# Recognizing a TetR/AcrR family regulator with a nanobody

This site, on a TetR/AcrR family transcriptional regulator from Bacteroidales, poses a problem of mixed chemistry. Its helices and loops set aliphatic side chains beside hydroxyls and charges of both signs, so a partner must cover nonpolar surface without stranding polar groups. All structures and binding effects described here are computed, not measured.

Target sequence: MEQTSISSEAYIRLLDAIFPIILKNGMKATTMDKVAACLSMSKRTLYEIFDSKEEMLKQVIGYSHKKHIENLCRIFKEADTVMEAFYLTLKTHQSVMGQASAAFYQEMDSSYARLRPVYDNQSDTWQRNMLKAIDDGIKQGVFRSDVNYPILLRMFRIQMESLKRMEEFLPQDVTLNEAFDTISIIFLRSIASQEGAKILERIKNSYS

Starting nanobody: EVQLVESGGGLVQAGGSLRLSCVASGITVEDDLLAWYRQPPGNERDWVATIFAGHTDYADSVKGRFTVSRDNAKNTLYLQMNSLEPEDTATYYCWDAFGKIWGQGTLVTVSS

Predicted starting complex, target first:
């Protein structure tokens, strides 16, 4: 896989530097020439590190996804409540959406779908993890128990995925990030218990 | 924060040699993608050389005359310039590609 004498830290930094280029341009437009030009390196050096464009995309997207999952695990481990964990998780997703183009998401659904397992491992896994976290939040008294969560979570995911692809339907002066934030806060408010709502307002004030 | 400080520029006669230094802080030169650029008077910055993970590359105009290297213990990038020609006259800049940070530059003047 990694056959050069490059250090693990240098390799990881290279992957982190390429990922924004992929997000901005999509996979099709992210050629080896473009990456080399953006990073002021030769195409020769890039090919000594990655056997092909396909391998480069796989390694960058795979590492970025792994790093994202590790970050989510840390958020849930360190947060005082699941409400805080959900808020921070949504803020993390908002940050990625601010960099990503429609081309990235559309290509992941179509011409580059073979990279999807590396990027978004399983939608069933996501839903199972969210339902488990929701159960924990109900036990903590921060989420209400009278919601059909399997349906709500699926509808929320459909909203988020549609938003990524349909930016042109937003009002002219509304960014994708503003829309994501609005929908995310409405979602959190809709599942909050009385105590959870107080916690959410405190968290929003401390992070804004 | 990341900071790059070039030094070693000056006036040199054609055919002479000069070594430029770029001292880095806030990054580790061993793990970073670093490059030298130069800006001739009244012109745009031109790429000169790059070093990353033991790989070096050079612009055609400087191949065989210039050598990029680093000293990891001093966290310093070097450009050894030999057989200097008047067309090498420029302000030389150190560039950190990952952080997108420029140094302040050091002027090299090659007299005929």
């Amino acid at each position: 896989m990694e056959q050069t004498s490059i250090s693990s830290e240098a390799y990881i930094r290279l992957l982190d530097a390429i990922f924004p280029i992929i997000l901005k341009n999509g996979m099709k437009a992210t050629t080896m020439d473009k990456v080399a030009a953006c990073l002021s390196m030769s195409k020769r050096t890039l090919y000594e590190i990655f056997d092909s464009k396909e391998e480069m995309l796989k390694q960058v997207i795979g590492y970025s996804h792994k790093k994202h999952i590790e970050n989510l695990c840390r958020i849930f481990k360190e947060a005082d409540t699941v409400m805080e964990a959900f808020y921070l998780t949504l803020k993390t997703h908002q940050s990625v959406m601010g960099q990503a183009s429609a081309a990235f998401y559309q290509e992941m659904d179509s011409s580059y779908a073979r990279l999807r397992p590396v990027y978004d491992n399983q939608s069933d896994t996501w839903q199972r993890n969210m339902l488990k976290a929701i159960d924990d939040g109900i036990k903590q008294g921060v989420f209400r128990s009278d919601v059909n969560y399997p349906i709500l979570l699926r509808m929320f995911r459909i909203q988020m995925e549609s938003l990524k692809r349909m930016e042109e339907f937003l009002p002219q002066d509304v960014t994708l990030n503003e829309a994501f934030d609005t929908i995310s806060i409405i979602f959190l408010r809709s599942i909050a218990s009385q105590e959870g709502a107080k916690i959410l307002e405190r968290i929003k004030n401390s992070y804004s | 924060e990341v900071q790059l400080v070039e030094s070693g520029g000056g006036l040199v006669q054609a055919g002479g040699s000069l070594r430029l230094s770029c001292v880095a802080s806030g990054i580790t030169v061993e793990d970073d993608l670093l490059a030298w650029y130069r800006q001739p008077p009244g012109n745009e910055r031109d790429w000169v050389a790059t070093i990353f993970a033991g790989h070096t590359d050079y612009a055609d105009s400087v191949k065989g005359r210039f050598t990029v290297s680093r000293d990891n213990a001093k966290n310093t990038l070097y450009l050894q310039m030999n057989s200097l020609e008047p067309e090498d006259t420029a302000t030389y800049y150190c560039w950190d590609a990952f952080g997108k940070i420029w140094g302040q530059g050091t002027l090299v003047t090659v007299s005929s």

Numbering is sequential along each chain and follows no antibody scheme. Initially, the binder's CDR1 meets target Ser7 through Arg13, CDR2 reaches from target Ile6 to the Ser40–Ile49 stretch, and CDR3 lies against target Leu14, Ala17 and Leu39. Substitutions always refer to the binder, and the starting design is the first running best.

## 1. Position 32

When aspartate 32 to serine is introduced, predicted binding improves. This CDR1 residue trades a salt bridge with target Arg13 for a hydrogen bond to the same arginine. A neutral partner apparently suffices, although the contacts do not explain its advantage. The variant becomes the running best.

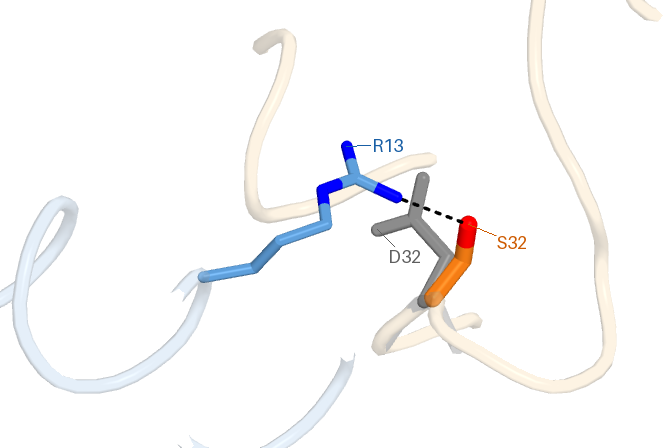
Aspartate 32 to serine beside target Arg13, with the old side chain gray, the new one orange and target residues blue. In every panel, a dashed line is a polar contact in that particular model; the text goes by what most predictions agree on, which may be fewer bonds.

## 2. Positions 52, 57 and 98

After phenylalanine 52 to leucine, aspartate 57 to asparagine and phenylalanine 98 to tryptophan, predicted affinity falls sharply, and no reliable pose remains. In the running best, Phe52 packs against target Ile6, Ala10, Leu14 and Ile49, Phe98 covers target Arg13, Leu14 and Ala17, and Asp57 hydrogen-bonds to target Ser42 and Thr45. Any of the three changes could be responsible.

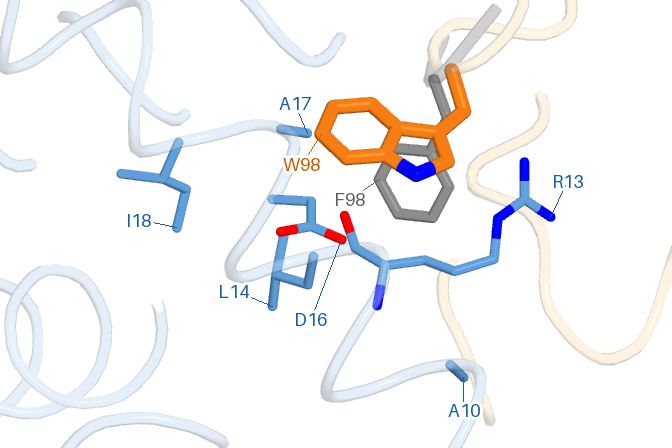
Phenylalanine 98 to tryptophan, overlaid on the earlier pose near target Arg13, Leu14 and Ala17.

## 3. Positions 33, 52 and 54

The variant combining leucine 33 to threonine, phenylalanine 52 to asparagine and glycine 54 to proline is predicted to bind far worse, with no dependable placement. Leu33 had rested on target Leu39 and Met41, while Gly54 had no steady partner. Polar groups facing nonpolar patches and a proline constraining CDR2 are both plausible costs.

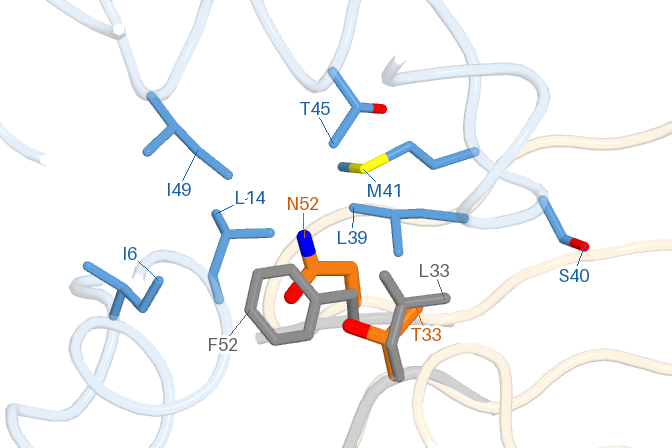
Phenylalanine 52 to asparagine and leucine 33 to threonine, overlaid on the earlier pose near target Ile6, Leu14, Leu39 and Met41.

## 4. Position 53

Introduced into the running best, alanine 53 to glycine produces a large predicted loss in binding and leaves the pose uncertain. The alanine's methyl group had packed against target Ile6. Removing it may also loosen CDR2 in this background, but so small a contact hardly explains the loss.

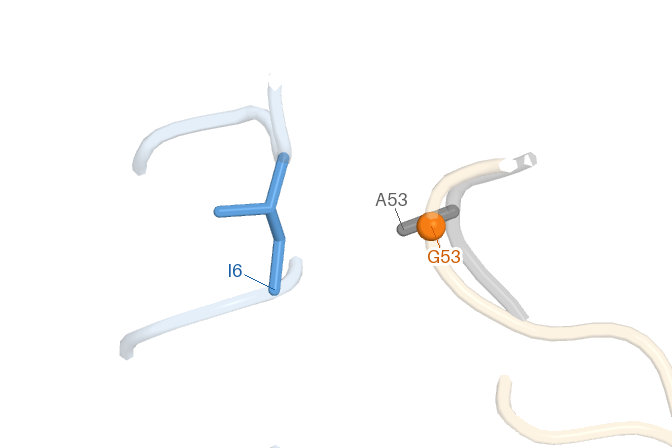
Alanine 53 to glycine, overlaid on the earlier pose beside target Ile6.

## 5. Position 57

Aspartate 57 to leucine leads to a steep drop in predicted affinity, with no credible complex. The CDR2 carboxylate had accepted hydrogen bonds from target Ser42 and Thr45. Leucine is similar in size but cannot accept them, which probably leaves those hydroxyls unsatisfied.

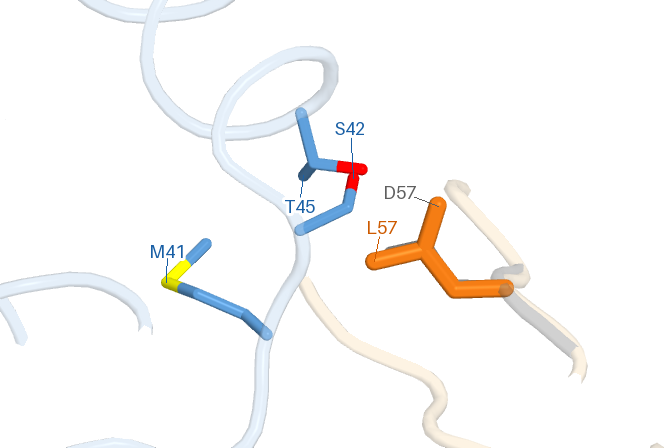
Aspartate 57 to leucine, overlaid on the earlier pose near target Ser42 and Thr45.

## 6. Positions 28, 33 and 98

When threonine 28 to tyrosine, leucine 33 to asparagine and phenylalanine 98 to arginine enter together, predicted binding declines severely and the pose is unresolved. Thr28 had only grazed target Arg13. Arg98 would bring a like charge toward that arginine, and Asn33 an amide toward target Leu39 and Met41, though neither effect is isolated.

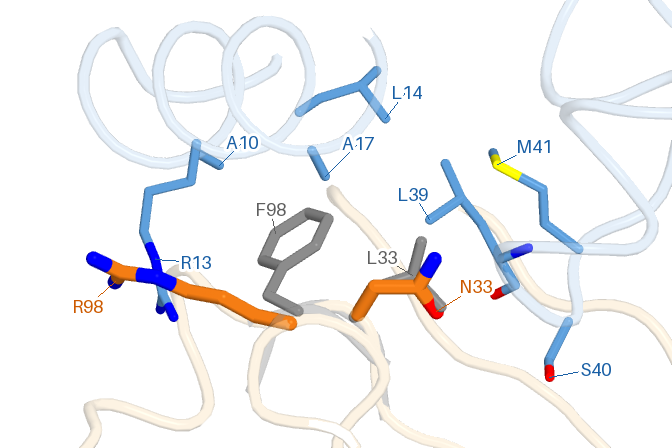
Phenylalanine 98 to arginine and leucine 33 to asparagine, overlaid on the earlier pose near target Arg13, Leu39 and Met41.

## 7. Positions 28, 32 and 98

After threonine 28 to aspartate, serine 32 to glutamine and phenylalanine 98 to leucine, the binder shows a loss in predicted affinity. Gln32 keeps the hydrogen bond to target Arg13, and Leu98 retains the ring's partners while adding target Leu39. However, Asp28 bonds to target Glu9 through its backbone, bringing like charges close, and binder Asp31 slips off target Glu9 and Ala10. Repulsion and this shift may outweigh the preserved contacts.

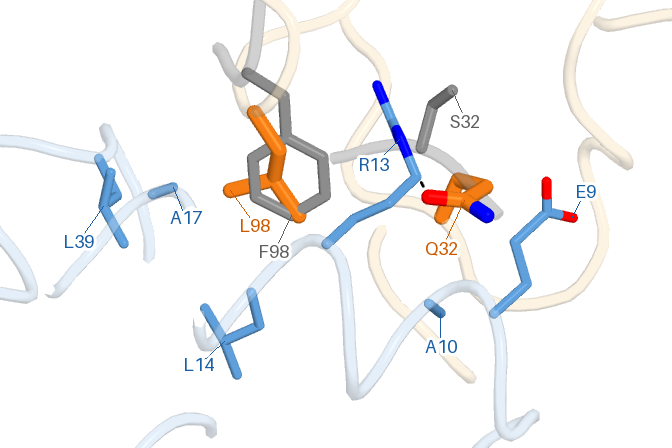
Phenylalanine 98 to leucine and serine 32 to glutamine, with target Glu9, Arg13, Leu14 and Leu39.

## 8. Position 50

The threonine 50 to leucine variant is predicted to bind much worse and cannot be placed reliably. The CDR2 threonine had hydrogen-bonded to the backbone of target Ser40. Leucine removes the hydroxyl and adds bulk, and either could prevent a close approach to this loop.

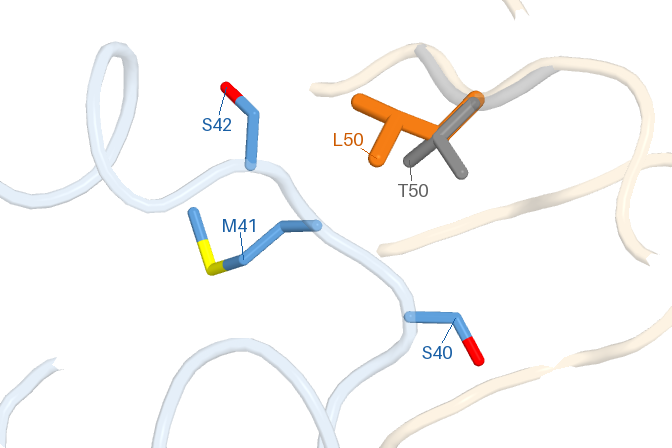
Threonine 50 to leucine, overlaid on the earlier pose near target Ser40, Met41 and Ser42.

## 9. Positions 27, 32 and 98

Introduced together, isoleucine 27 to tyrosine, serine 32 to arginine and phenylalanine 98 to leucine produce a large predicted loss, without a settled pose. Leu98 still allowed a pose in variant 7, so suspicion falls on the others. Arg32 replaces a hydrogen-bond partner of target Arg13 with a like charge, and Tyr27 adds bulk where isoleucine just brushed that residue.

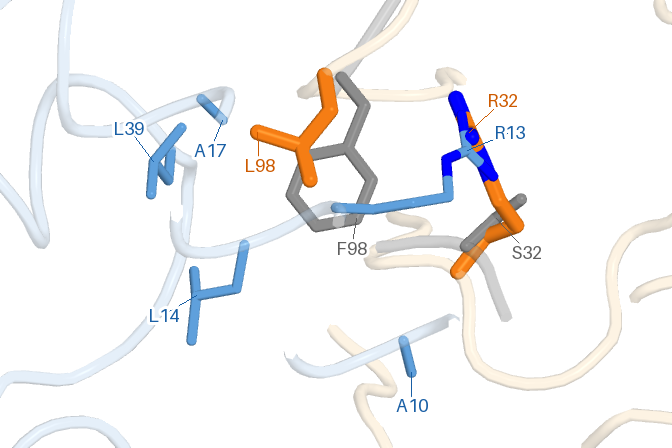
Phenylalanine 98 to leucine and serine 32 to arginine, overlaid on the earlier pose near target Arg13 and Leu14.

## 10. Position 33

Leucine 33 to tyrosine brings a major loss of predicted affinity, and no trustworthy arrangement emerges. The space that this CDR1 leucine occupies against target Leu39 and Met41 may be too tight for a rigid phenol ring.

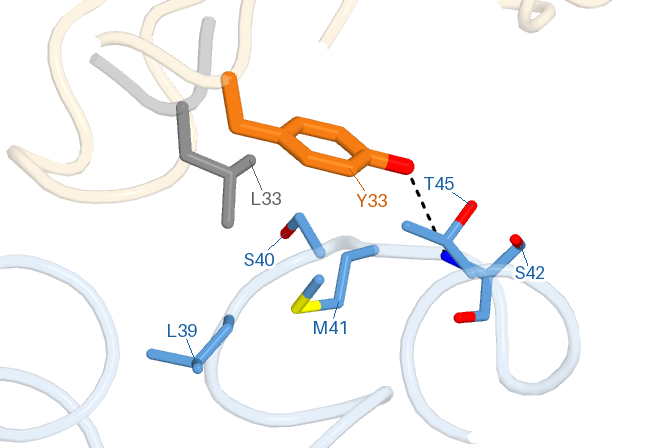
Leucine 33 to tyrosine, with target Leu39, Ser40 and Met41.

## 11. Position 57

When aspartate 57 to asparagine is introduced alone, predicted binding declines. The amide rests against target Ser42 but loses the hydrogen bonds to it and to target Thr45. Binder Trp95 and Ala97 also release target Ser40 and Leu39, respectively. Since asparagine nearly preserves the shape, the carboxylate itself appears to matter.

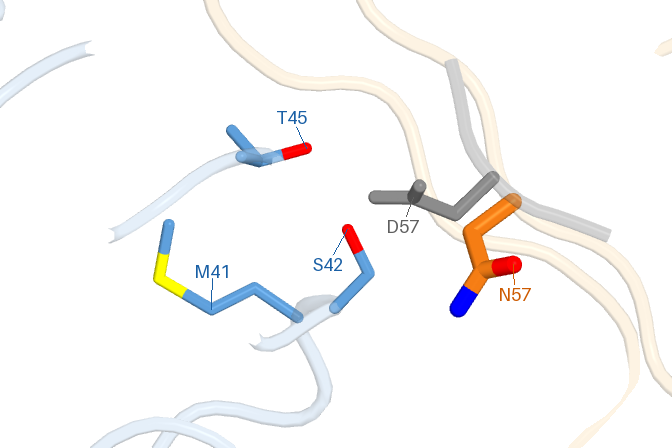
Aspartate 57 to asparagine, with target Met41, Ser42 and Thr45.

## 12. Position 30

After glutamate 30 to tyrosine, predicted affinity is about level with the running best. The CDR1 glutamate had scarcely reached target Ala10. The ring packs on target Ser7, while binder Trp95 loses its hydrogen bond to target Ser40, and these changes may cancel. The running best still carries only Ser32.

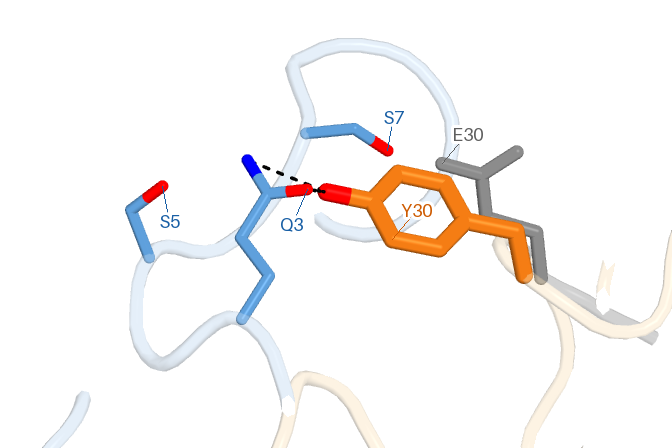
Glutamate 30 to tyrosine, with target Gln3, Ser5 and Ser7.

## 13. Position 54

The glycine 54 to lysine variant is predicted to bind better. Where glycine made no lasting contact, lysine packs on target Ser5, extending CDR2's footprint toward the target's amino terminus. No salt bridge appears, so added packing is a likelier explanation than charge. Lys54 joins Ser32 in the running best.

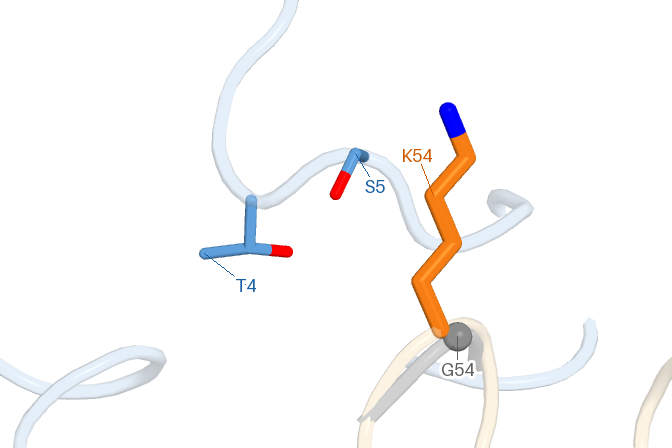
Glycine 54 to lysine, with target Thr4 and Ser5.

## 14. Positions 32, 33 and 53

Introduced together, serine 32 to aspartate, leucine 33 to alanine and alanine 53 to glycine produce a predicted gain in binding. Asp32 restores the salt bridge with target Arg13, while Ala33 and Gly53 make only glancing contact. Elsewhere, binder Phe52 reaches target Met41, and binder His55 and the Lys54 backbone both hydrogen-bond to target Ser5.

Smaller side chains may let CDR2 settle closer, but no single substitution can be credited. Gly53 alone was very costly, and serine earlier outperformed Asp32, so context evidently matters. All three are carried forward.

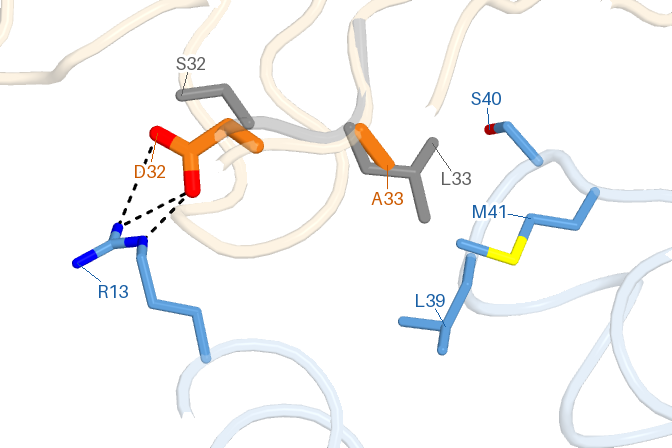
Leucine 33 to alanine and serine 32 to aspartate, with target Arg13, Leu39 and Met41.

## 15. Positions 54, 57 and 97

Lysine 54 to aspartate, aspartate 57 to leucine and alanine 97 to valine lead to a large predicted loss. The nanobody moves to another surface, with Asp54 on target Val118, Leu57 on target Lys66, Ile69 and Glu70, and Val97 on target Cys73. Losing Asp57, which in the running best also forms a salt bridge with target Arg44, may be enough, given variant 5.

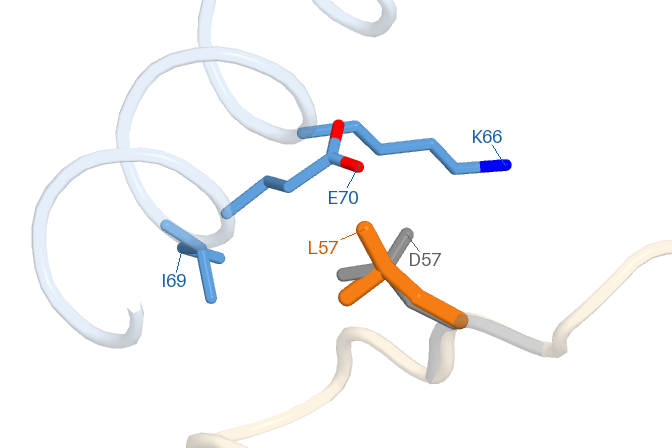
Aspartate 57 to leucine, with the old binder overlaid on the new pose near target Lys66, Ile69 and Glu70.

## 16. Position 55

When histidine 55 to valine is introduced, predicted binding weakens. The CDR2 imidazole had hydrogen-bonded to target Ser5 and Glu48 and packed on both, as well as on target Thr45. Valine keeps only the Thr45 contact, presumably lacking the reach and polarity to bridge the others.

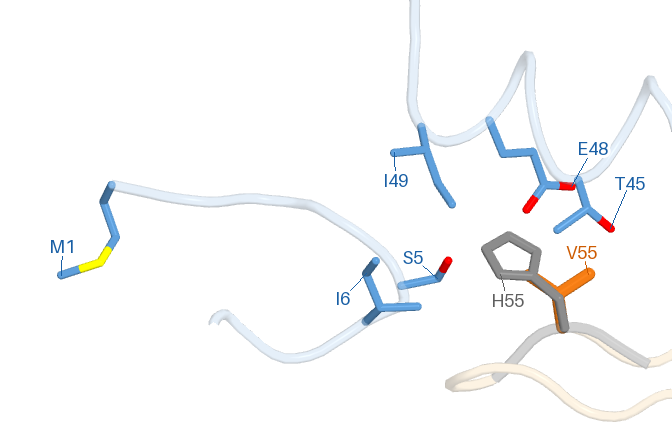
Histidine 55 to valine, with target Ser5, Thr45 and Glu48.

## 17. Position 97

After alanine 97 to methionine, predicted affinity is far below the running best. The longer CDR3 side chain extends from target Leu39 to Ser40 and Met41, yet binder Asp31, Asp32 and Thr50 lose packing on target Ala10, Arg13 and Ser40, respectively. Methionine may act as a wedge, gaining local contact at the expense of overall fit.

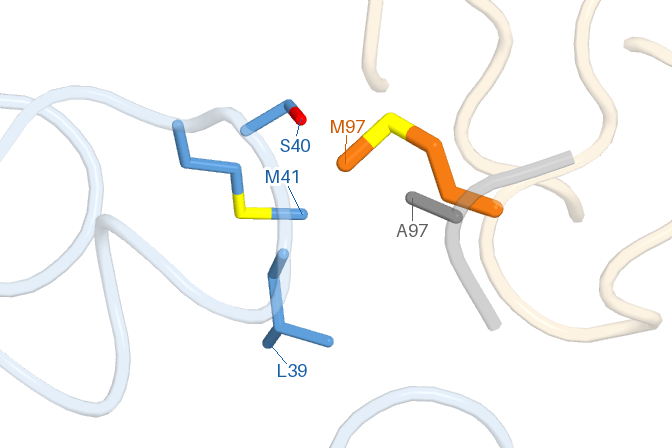
Alanine 97 to methionine, with target Leu39, Ser40 and Met41.

## What the target asks of a binder

The best design overall is variant 14, which has a confidently modelled interface and is predicted to bind far better than the start. Its net changes are Ala33, Gly53 and Lys54.

Final nanobody: EVQLVESGGGLVQAGGSLRLSCVASGITVEDDALAWYRQPPGNERDWVATIFGKHTDYADSVKGRFTVSRDNAKNTLYLQMNSLEPEDTATYYCWDAFGKIWGQGTLVTVSS

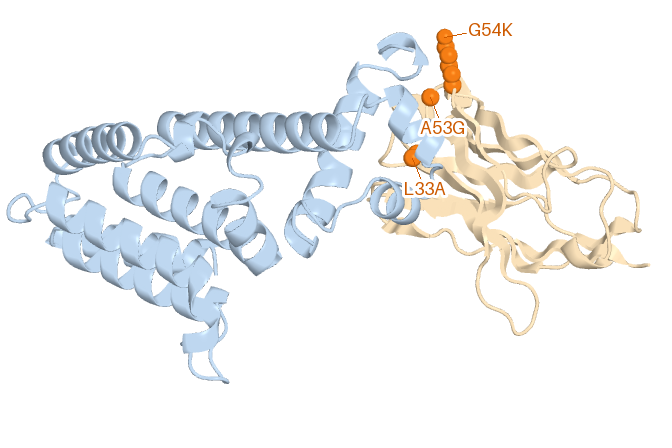
The final complex, with the target pale blue, the binder pale orange and side chains that differ from the start as orange spheres.

The predictions favor a nonpolar center held by precise polar contacts. Binder Phe52 and Phe98 cover the patch around target Leu14 and Met41, although neither was substituted alone. Around them, the clearest preferences are a carboxylate at 57 for target Ser42, Arg44 and Thr45, a compact hydroxyl at 50 for the target Ser40 backbone, and histidine at 55 to bridge target Ser5 and Glu48. Lysine at 54 adds contact with target Ser5, and either aspartate or serine at 32 can partner target Arg13, depending on its neighbors.

The predictions disfavor bulk at binder positions 33, 50 and 97, and removal of the charge at 57. More tentatively, they argue against like charges near target Arg13 or Glu9. Small residues at 33 and 53 are favored only as part of the combination in which they were found.